Designing a minibinder for a phage head-tail joining domain protein

The target is a phage head-tail joining protein domain-containing protein from Symmachiella macrocystis, or possibly one domain of it. Its binding site combines a largely hydrophobic helical face near the N-terminus with a more polar patch of strands and loops.

Target sequence: MGGDLLSTLERAARILAKAINRSSGERVEYVRDASSVLVSAVPGSTGYEHNQTNGITLRVKVRDFLITAADLVIGETLILPERGDVVRHTVCDEVLIFEVLDMGGGSHYVPSDPWGTILRVHCKQTGTEAVE

Starting binder, 94 residues: SPYKGLRTRQEGNRLVIDIEFNFPIRLLRRAARNLREALRPLGFEVELDEDRRTIRFRISVRRFTETFGLSPSALRAFAKILANLTGQVLPAQQ

Predicted structure:
Amino acid sequence: MGGDLLSTLERAARILAKAINRSSGERVEYVRDASSVLVSAVPGSTGYEHNQTNGITLRVKVRDFLITAADLVIGETLILPERGDVVRHTVCDEVLIFEVLDMGGGSHYVPSDPWGTILRVHCKQTGTEAVE
Amino acid sequence: SPYKGLRTRQEGNRLVIDIEFNFPIRLLRRAARNLREALRPLGFEVELDEDRRTIRFRISVRRFTETFGLSPSALRAFAKILANLTGQVLPAQQ
């Protein structure tokens, strides 16, 4: 029986994260190199970064994905997000292509809780493909 | 910090968590609706106080203890976890 407060709080965090993911999660394909895994990801922020250079406003579409760390398993190996990984999110007749990147904040992902149950993965949209 | 304020209390046989956020009300309405659906099976009632930009979570002491294995004395620690998770799943504009 390993029932100290911290382990019980960690279990509580897992229960909460699972409930939120069940309600708000969307299926995405998390891709590394030639391999991938389908995971349920909660789309976090979807936004545009505005930079004004030479009088021109530059907009870059960014999106966070909240992914349960335990789901990031490729070939039975638990992985952590790496720069250059790709998230493919199918919406209607399109596949939105996102690249995992450090958008200037110092990290391409952060844990959302002290135990790393949910990872907030920072992404930039790099493309769109038609389904087929 | 993903939230602006956090209050916890016990009202009789119910535990109450109020989490104040600094997000547009449109996003809070969506979040409260999603959280209500997500957390109802765990025994939570979720309400939004729009004027105070506060999401209120209520759960009976019995359900809290049965579901999470925590006593009421752990309510504030639990509430911090809840606040961080909810603040980071809220959709945000840019």

At the start, binder residues L35 and L42 (helix 1), F68 (helix 2), L70 (a loop) and much of helix 3 cover the target helix from T8 to I20. Binder Q88 hydrogen-bonds to target S112. All structures and outcomes here are computed, and none comes from an assay.

Each variant is built on the running best and compared with it, and its mutations are kept only if it ranks higher. Residues belong to the binder unless marked as the target's.

1. What does L39F/A77R/L82Q do? It comes out far behind in the prediction. L39 in helix 1 originally grazes target L16 and A19, while A77 and L82 in helix 3 rest on target L9 and L16, respectively. The variant cannot be placed reliably on the target. Setting charged and polar groups against leucines is a plausible cause, though the mutations' effects cannot be separated.

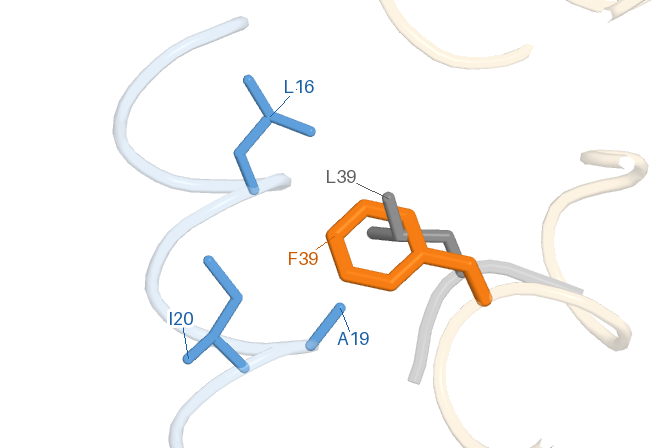
L39F overlaid on the earlier pose, with the old side chain gray, the new one orange, and target L16, A19 and I20 blue. Here and below, any dashes link polar atoms that lie close in one sampled model; the discussion ignores those that don't recur across predictions.

2. How does L39M fare? Predicted binding is essentially unchanged. The flexible methionine settles against target L16, which leucine only skims, and Q93 meets target S24. However, L35 loses target I20, so gains and losses may cancel.

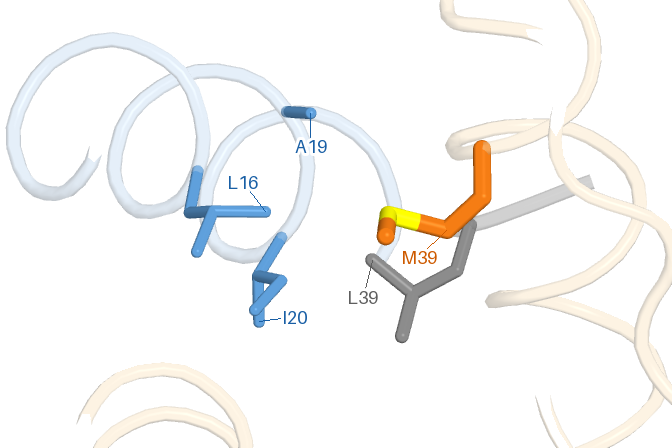
L39M beside target L16, A19 and I20.

3. What about L42M, further along helix 1? It ranks about level with the running best. Both side chains lie against target I15, suggesting that either of these similarly sized hydrophobic residues can serve.

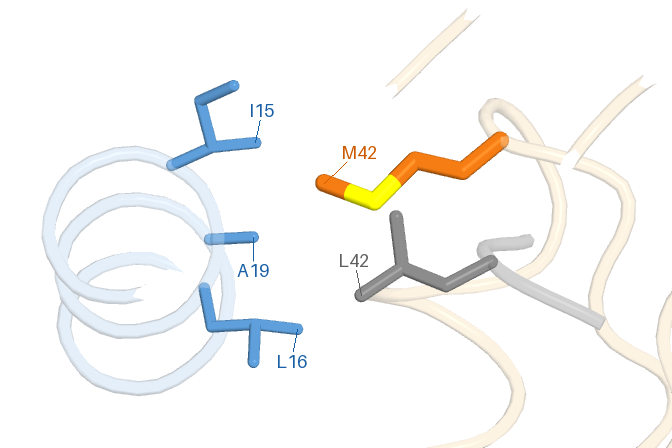
L42M with target I15, L16 and A19.

4. What follows from A38R/A92E/Q93S? The combination is expected to reduce affinity. In helix 1, R38 replaces a lightly touching alanine and meets target S23, but brings its positive charge near target R22. In helix 3, E92 turns slight contact into packing against target V42, P43 and G44, a hydrogen bond to the target S45 backbone and a salt bridge with target R120. Position 93 stays unengaged. Repulsion at 38 may contribute, and the new glutamate contacts need not be a net benefit.

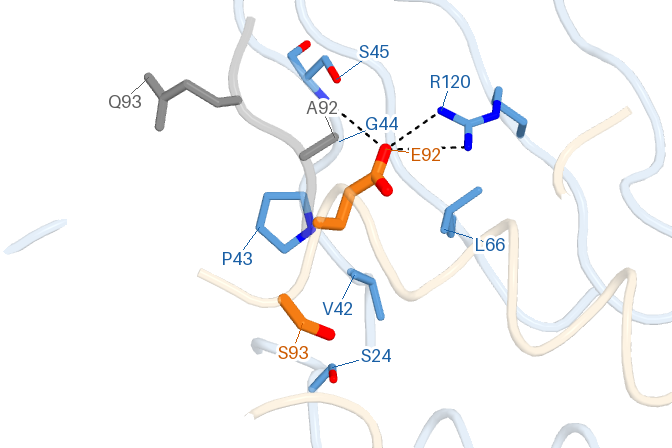
A92E and Q93S near target G44, S45 and R120, with the old binder overlaid on the new pose.

5. Where does A38T/F68N/Q88N rank? Far lower, and it yields no dependable model of the complex. Beforehand, A38 is at the fringe of the interface, F68 covers target A12, I15 and L16, and Q88 bonds to target S112. A small polar asparagine probably cannot replace the aromatic ring, although the shorter amide at 88 or the threonine could also matter.

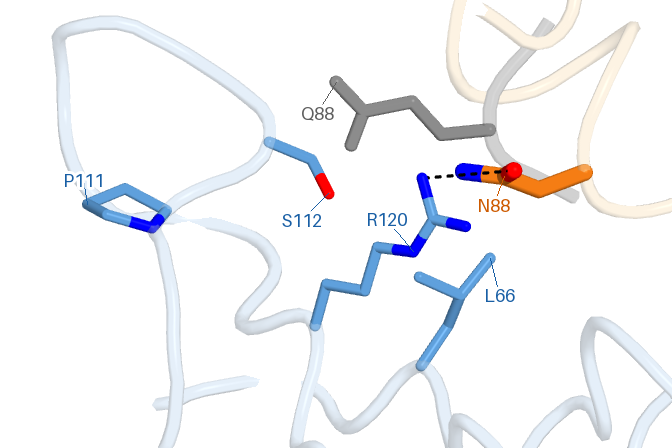
Q88N with target L66, P111, S112 and R120.

6. Does A92V change anything? The prediction hardly moves. Valine in helix 3 fits against target G44 and S45, which alanine only brushes, but extra nonpolar contact with this polar loop seems to be worth little.

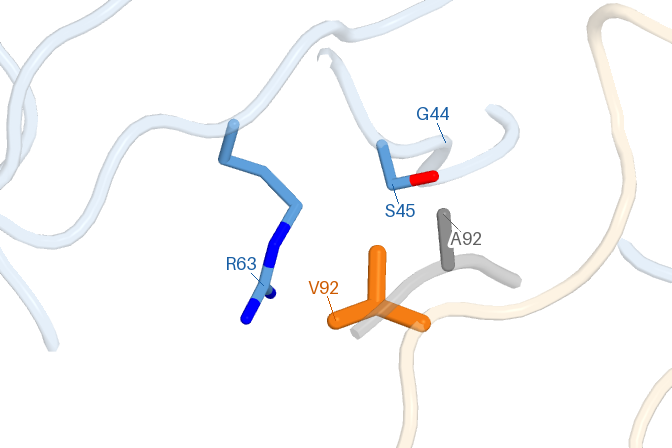
A92V near target G44, S45 and R63, with the old binder overlaid on the new pose.

7. What is the effect of L85I? Predicted binding is improved, and this variant becomes the running best. Leucine in helix 3 contacts target L16, while isoleucine keeps that contact and adds target A13. The two residues are equal in size, so branching nearer the backbone probably suits the shape of this hydrophobic surface.

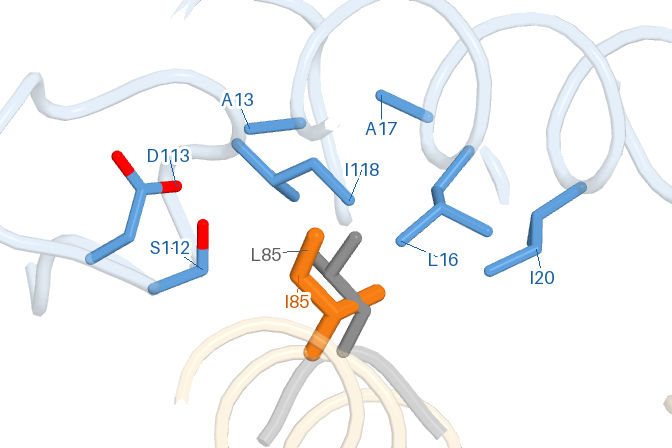
L85I among target A13, L16, A17, I20 and I118.

8. How does Q88K compare? It ranks far lower. In the running best, Q88 in helix 3 lies against target L66 and S112 and hydrogen-bonds with target R120. Lysine keeps only the contact with target S112. Elsewhere, I85 shifts from target L16 to A17, and L42 loses target A19. Lysine's side chain cannot accept a hydrogen bond and shares arginine's charge, which likely makes it a poor neighbor here.

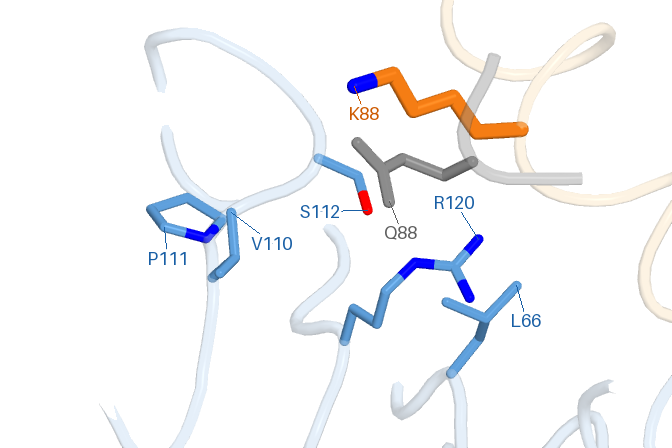
Q88K beside target L66, S112 and R120.

9. What happens with V61D? Predicted binding stays about the same. Neither valine nor aspartate at this helix 2 position makes lasting contact with the target, which may be why the added charge is tolerated.

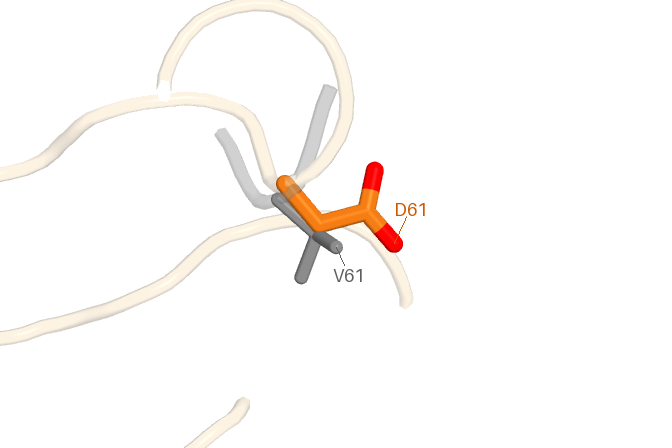
V61D, with no target residue near enough to draw.

10. What comes of F68I/L82I/L90W? It falls far behind in the prediction. I68 retains target A12 but gives up target I15 and L16. In helix 3, I82 still meets target L16, while W90 lacks even leucine's faint contact with target R120. L70 gains some packing, but L35, F78 and I85 each lose some. As in variant 5, removing the broad ring at 68 is a likely but unproven cause.

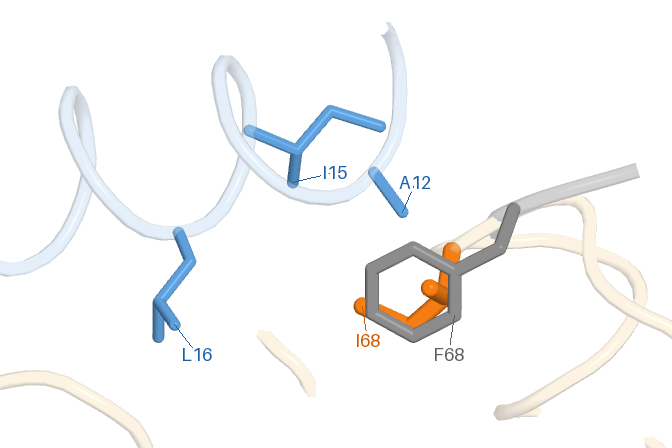
F68I with target A12, I15 and L16.

11. How does L39M/F78V/Q93K perform? It ranks lower. M39 again reaches target L16, and the previously free position 93 now touches target S24 and E26, hydrogen-bonding to the serine's backbone. But where F78 in helix 3 presses on target A12 and L16, valine only grazes target L9 and L16, and nearby packing rearranges. Since L39M alone is neutral in variant 2, lost bulk at 78 is a reasonable suspect.

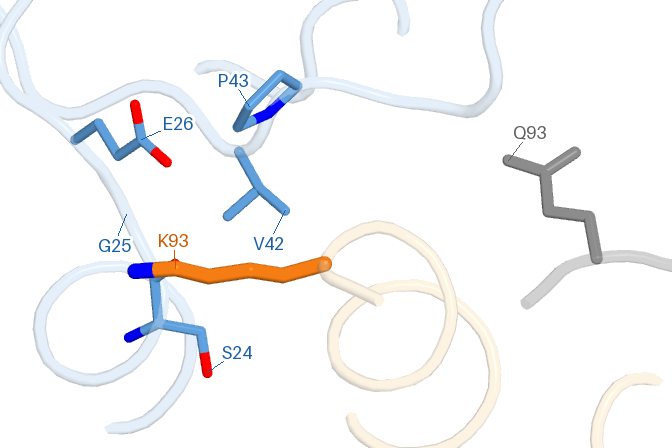
Q93K near target S24, G25 and E26, with the old binder overlaid on the new pose.

12. What does G5L/A38S/Q88E bring? It is expected to reduce affinity sharply. Position 5 in strand 1 stays out of contact, and S38 trades alanine's packing on target I20 for a hydrogen bond to target S23. E88 keeps target S112, loses target L66, and forms a salt bridge with target R120 in place of glutamine's hydrogen bonds. These polar pairings may not repay the lost packing and the cost of shedding water.

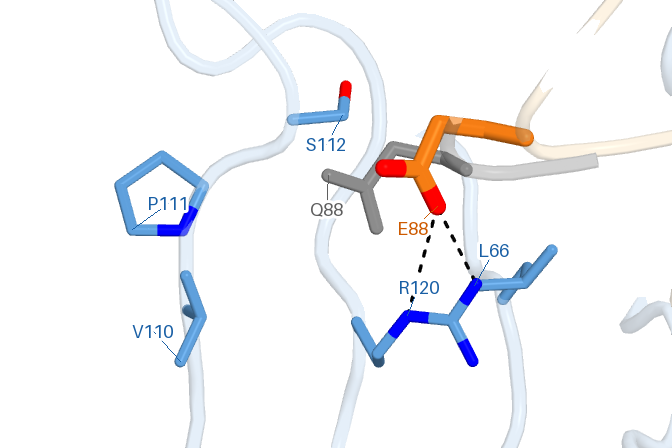
Q88E with target L66, S112 and R120.

13. And L42I/A74I/F78Y? Predicted binding is greatly reduced. I42 scarcely reaches target I15 and A19, both of which leucine covers. In helix 3, I74 makes fuller contact with target L5 than alanine does, but A77 loses target L9. Y78 keeps the ring against target A12 and L16. Looser packing at 42, crowding at 74 or a hydroxyl in nonpolar surroundings could each be responsible.

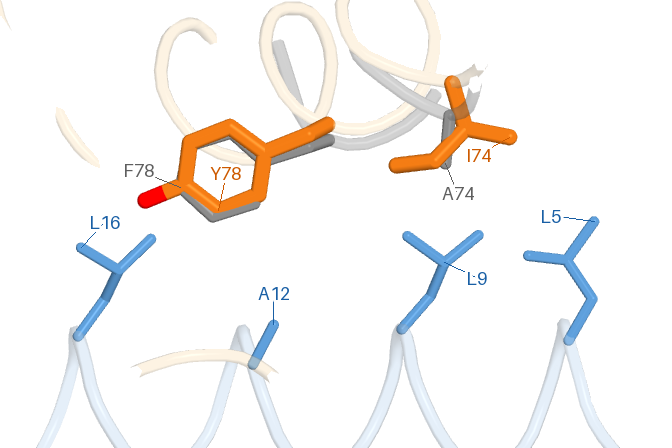
F78Y and A74I with target L5, L9, A12 and L16.

14. Does F21Y matter? It comes out roughly even in the prediction. This strand 2 position has no stable target contact with either ring, so the added hydroxyl appears to have no bearing on the interface.

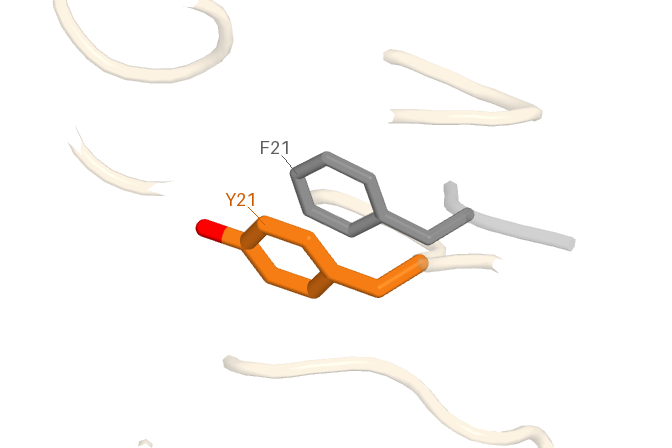
F21Y, with no target residue within drawing range.

15. Where does L6V/N13D/P91R land? It comes out far ahead in the prediction, and all three mutations join L85I in the running best. Positions 6 (strand 1) and 13 (a loop) have no steady target contact before or after. In helix 3, P91 only skims target S45 and R120, whereas R91 lies against that arginine despite their like charges. R30 and the Q93 backbone gain hydrogen bonds to target S45, while I85 loses target A13 and V89 loses target I20. Removing proline may let the end of the helix settle differently, but no variant isolates that mutation.

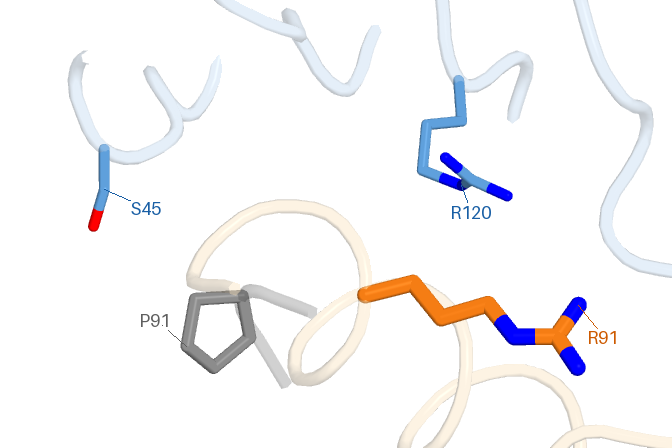
P91R beside target S45 and R120.

16. What difference does L70I make? Predicted binding is about unchanged. Leucine in this loop touches target T8 and L9, and isoleucine keeps only the threonine. The loss may be cheap because A77 and I81 also cover target L9.

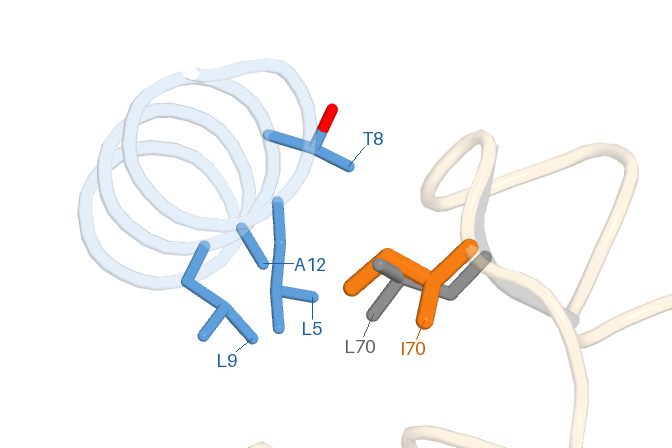
L70I with target L5, T8, L9 and A12.

17. How does A92E do by itself? It ranks far lower. A92 now sits against target L66 and forms a backbone-to-backbone hydrogen bond with target S45. Glutamate keeps the packing and gains a salt bridge with target R120, but loses the backbone bond and approaches the negative target D64. Despite new contacts along the target helix, R30 loses target S45, and A38 and L42 lose target I20 and A19, respectively. Added bulk and repulsion seem to outweigh the salt bridge.

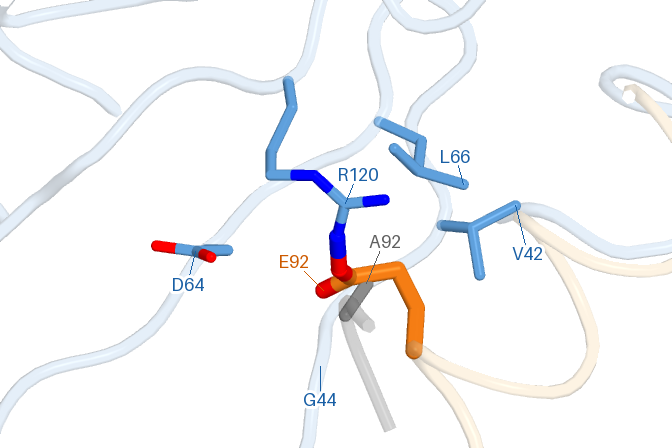
A92E among target D64, L66 and R120.

18. What results from A38H/L70F/Q93E? A large drop in affinity is expected. Histidine shifts position 38 from target I20 to S23. F70 extends the loop's contacts to target L5 and A12, while E93 keeps the backbone hydrogen bond to target S45 but loses the side-chain one. R30 also lets go of target S45, and L42 of target A19. The larger residues may displace the binder, though their individual effects are unknown.

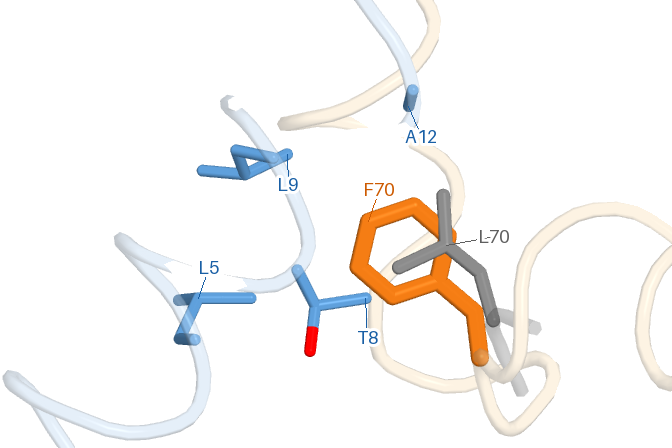
L70F with target L5, T8, L9 and A12.

19. How does A38I/L82K/Q88E turn out? It falls far behind in the prediction, with no trustworthy bound structure. In the running best, A38 meets target I20, L82 meets target L16, and Q88 bonds to target R120. Enlarging the first and charging the other two could disturb any of these, and lysine seems especially ill-suited to a leucine surface.

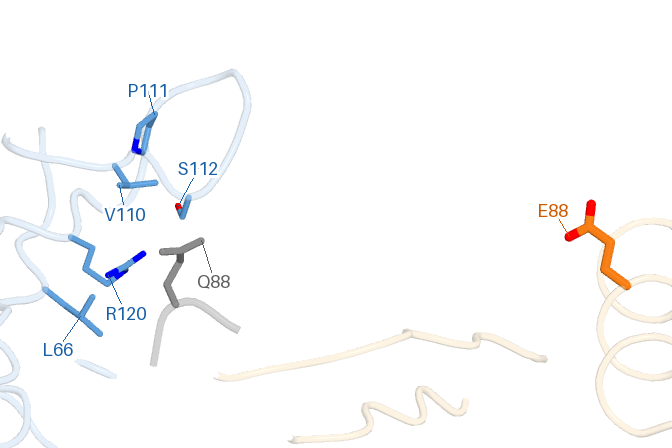
Q88E overlaid on the earlier pose, near target L66, S112 and R120.

The best design overall carries L6V/N13D/L85I/P91R. It ranks far above the start, and its interface is predicted with confidence.

Final sequence: SPYKGVRTRQEGDRLVIDIEFNFPIRLLRRAARNLREALRPLGFEVELDEDRRTIRFRISVRRFTETFGLSPSALRAFAKILANITGQVLRAQQ

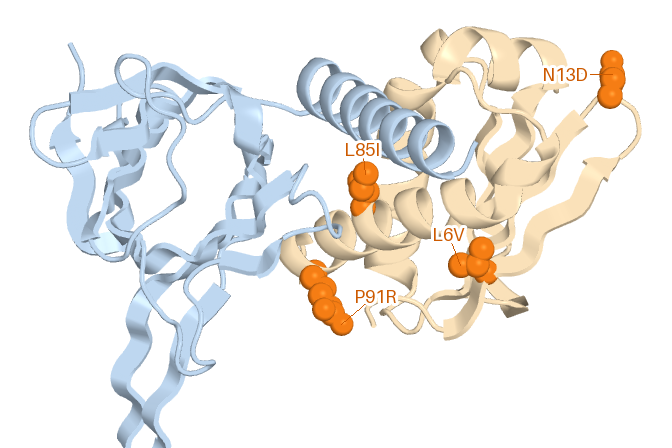
The final complex, with the target pale blue, the binder pale orange and the side chains that differ from the start as orange spheres.

What does this target want from a binder? The predictions favor a closely fitted hydrophobic face over target L9, A12, I15, L16 and I20, supplied by L35, A38, L42, F68, L70, A77, F78, I81, L82 and I85. Isoleucine is preferred to leucine at 85, while methionine at 39 or 42 and isoleucine at 70 are tolerated. Phenylalanine at 68 and 78, alanine at 38 and leucine at 82 appear worth keeping, although that evidence comes only from combined mutations.

At the polar patch, the predictions favor glutamine at 88 for hydrogen bonding with target R120, and a small, uncharged residue at 92, whose backbone joins R30 and Q93 in bonding to target S45. Arginine in place of proline at 91 is favored in company with L6V/N13D. The predictions argue against polar or charged residues on the hydrophobic face, smaller replacements for its rings, charge at 88 and glutamate at 92. Every variant that models a salt bridge to target R120 ranks lower, so a new contact has to be weighed against those it displaces.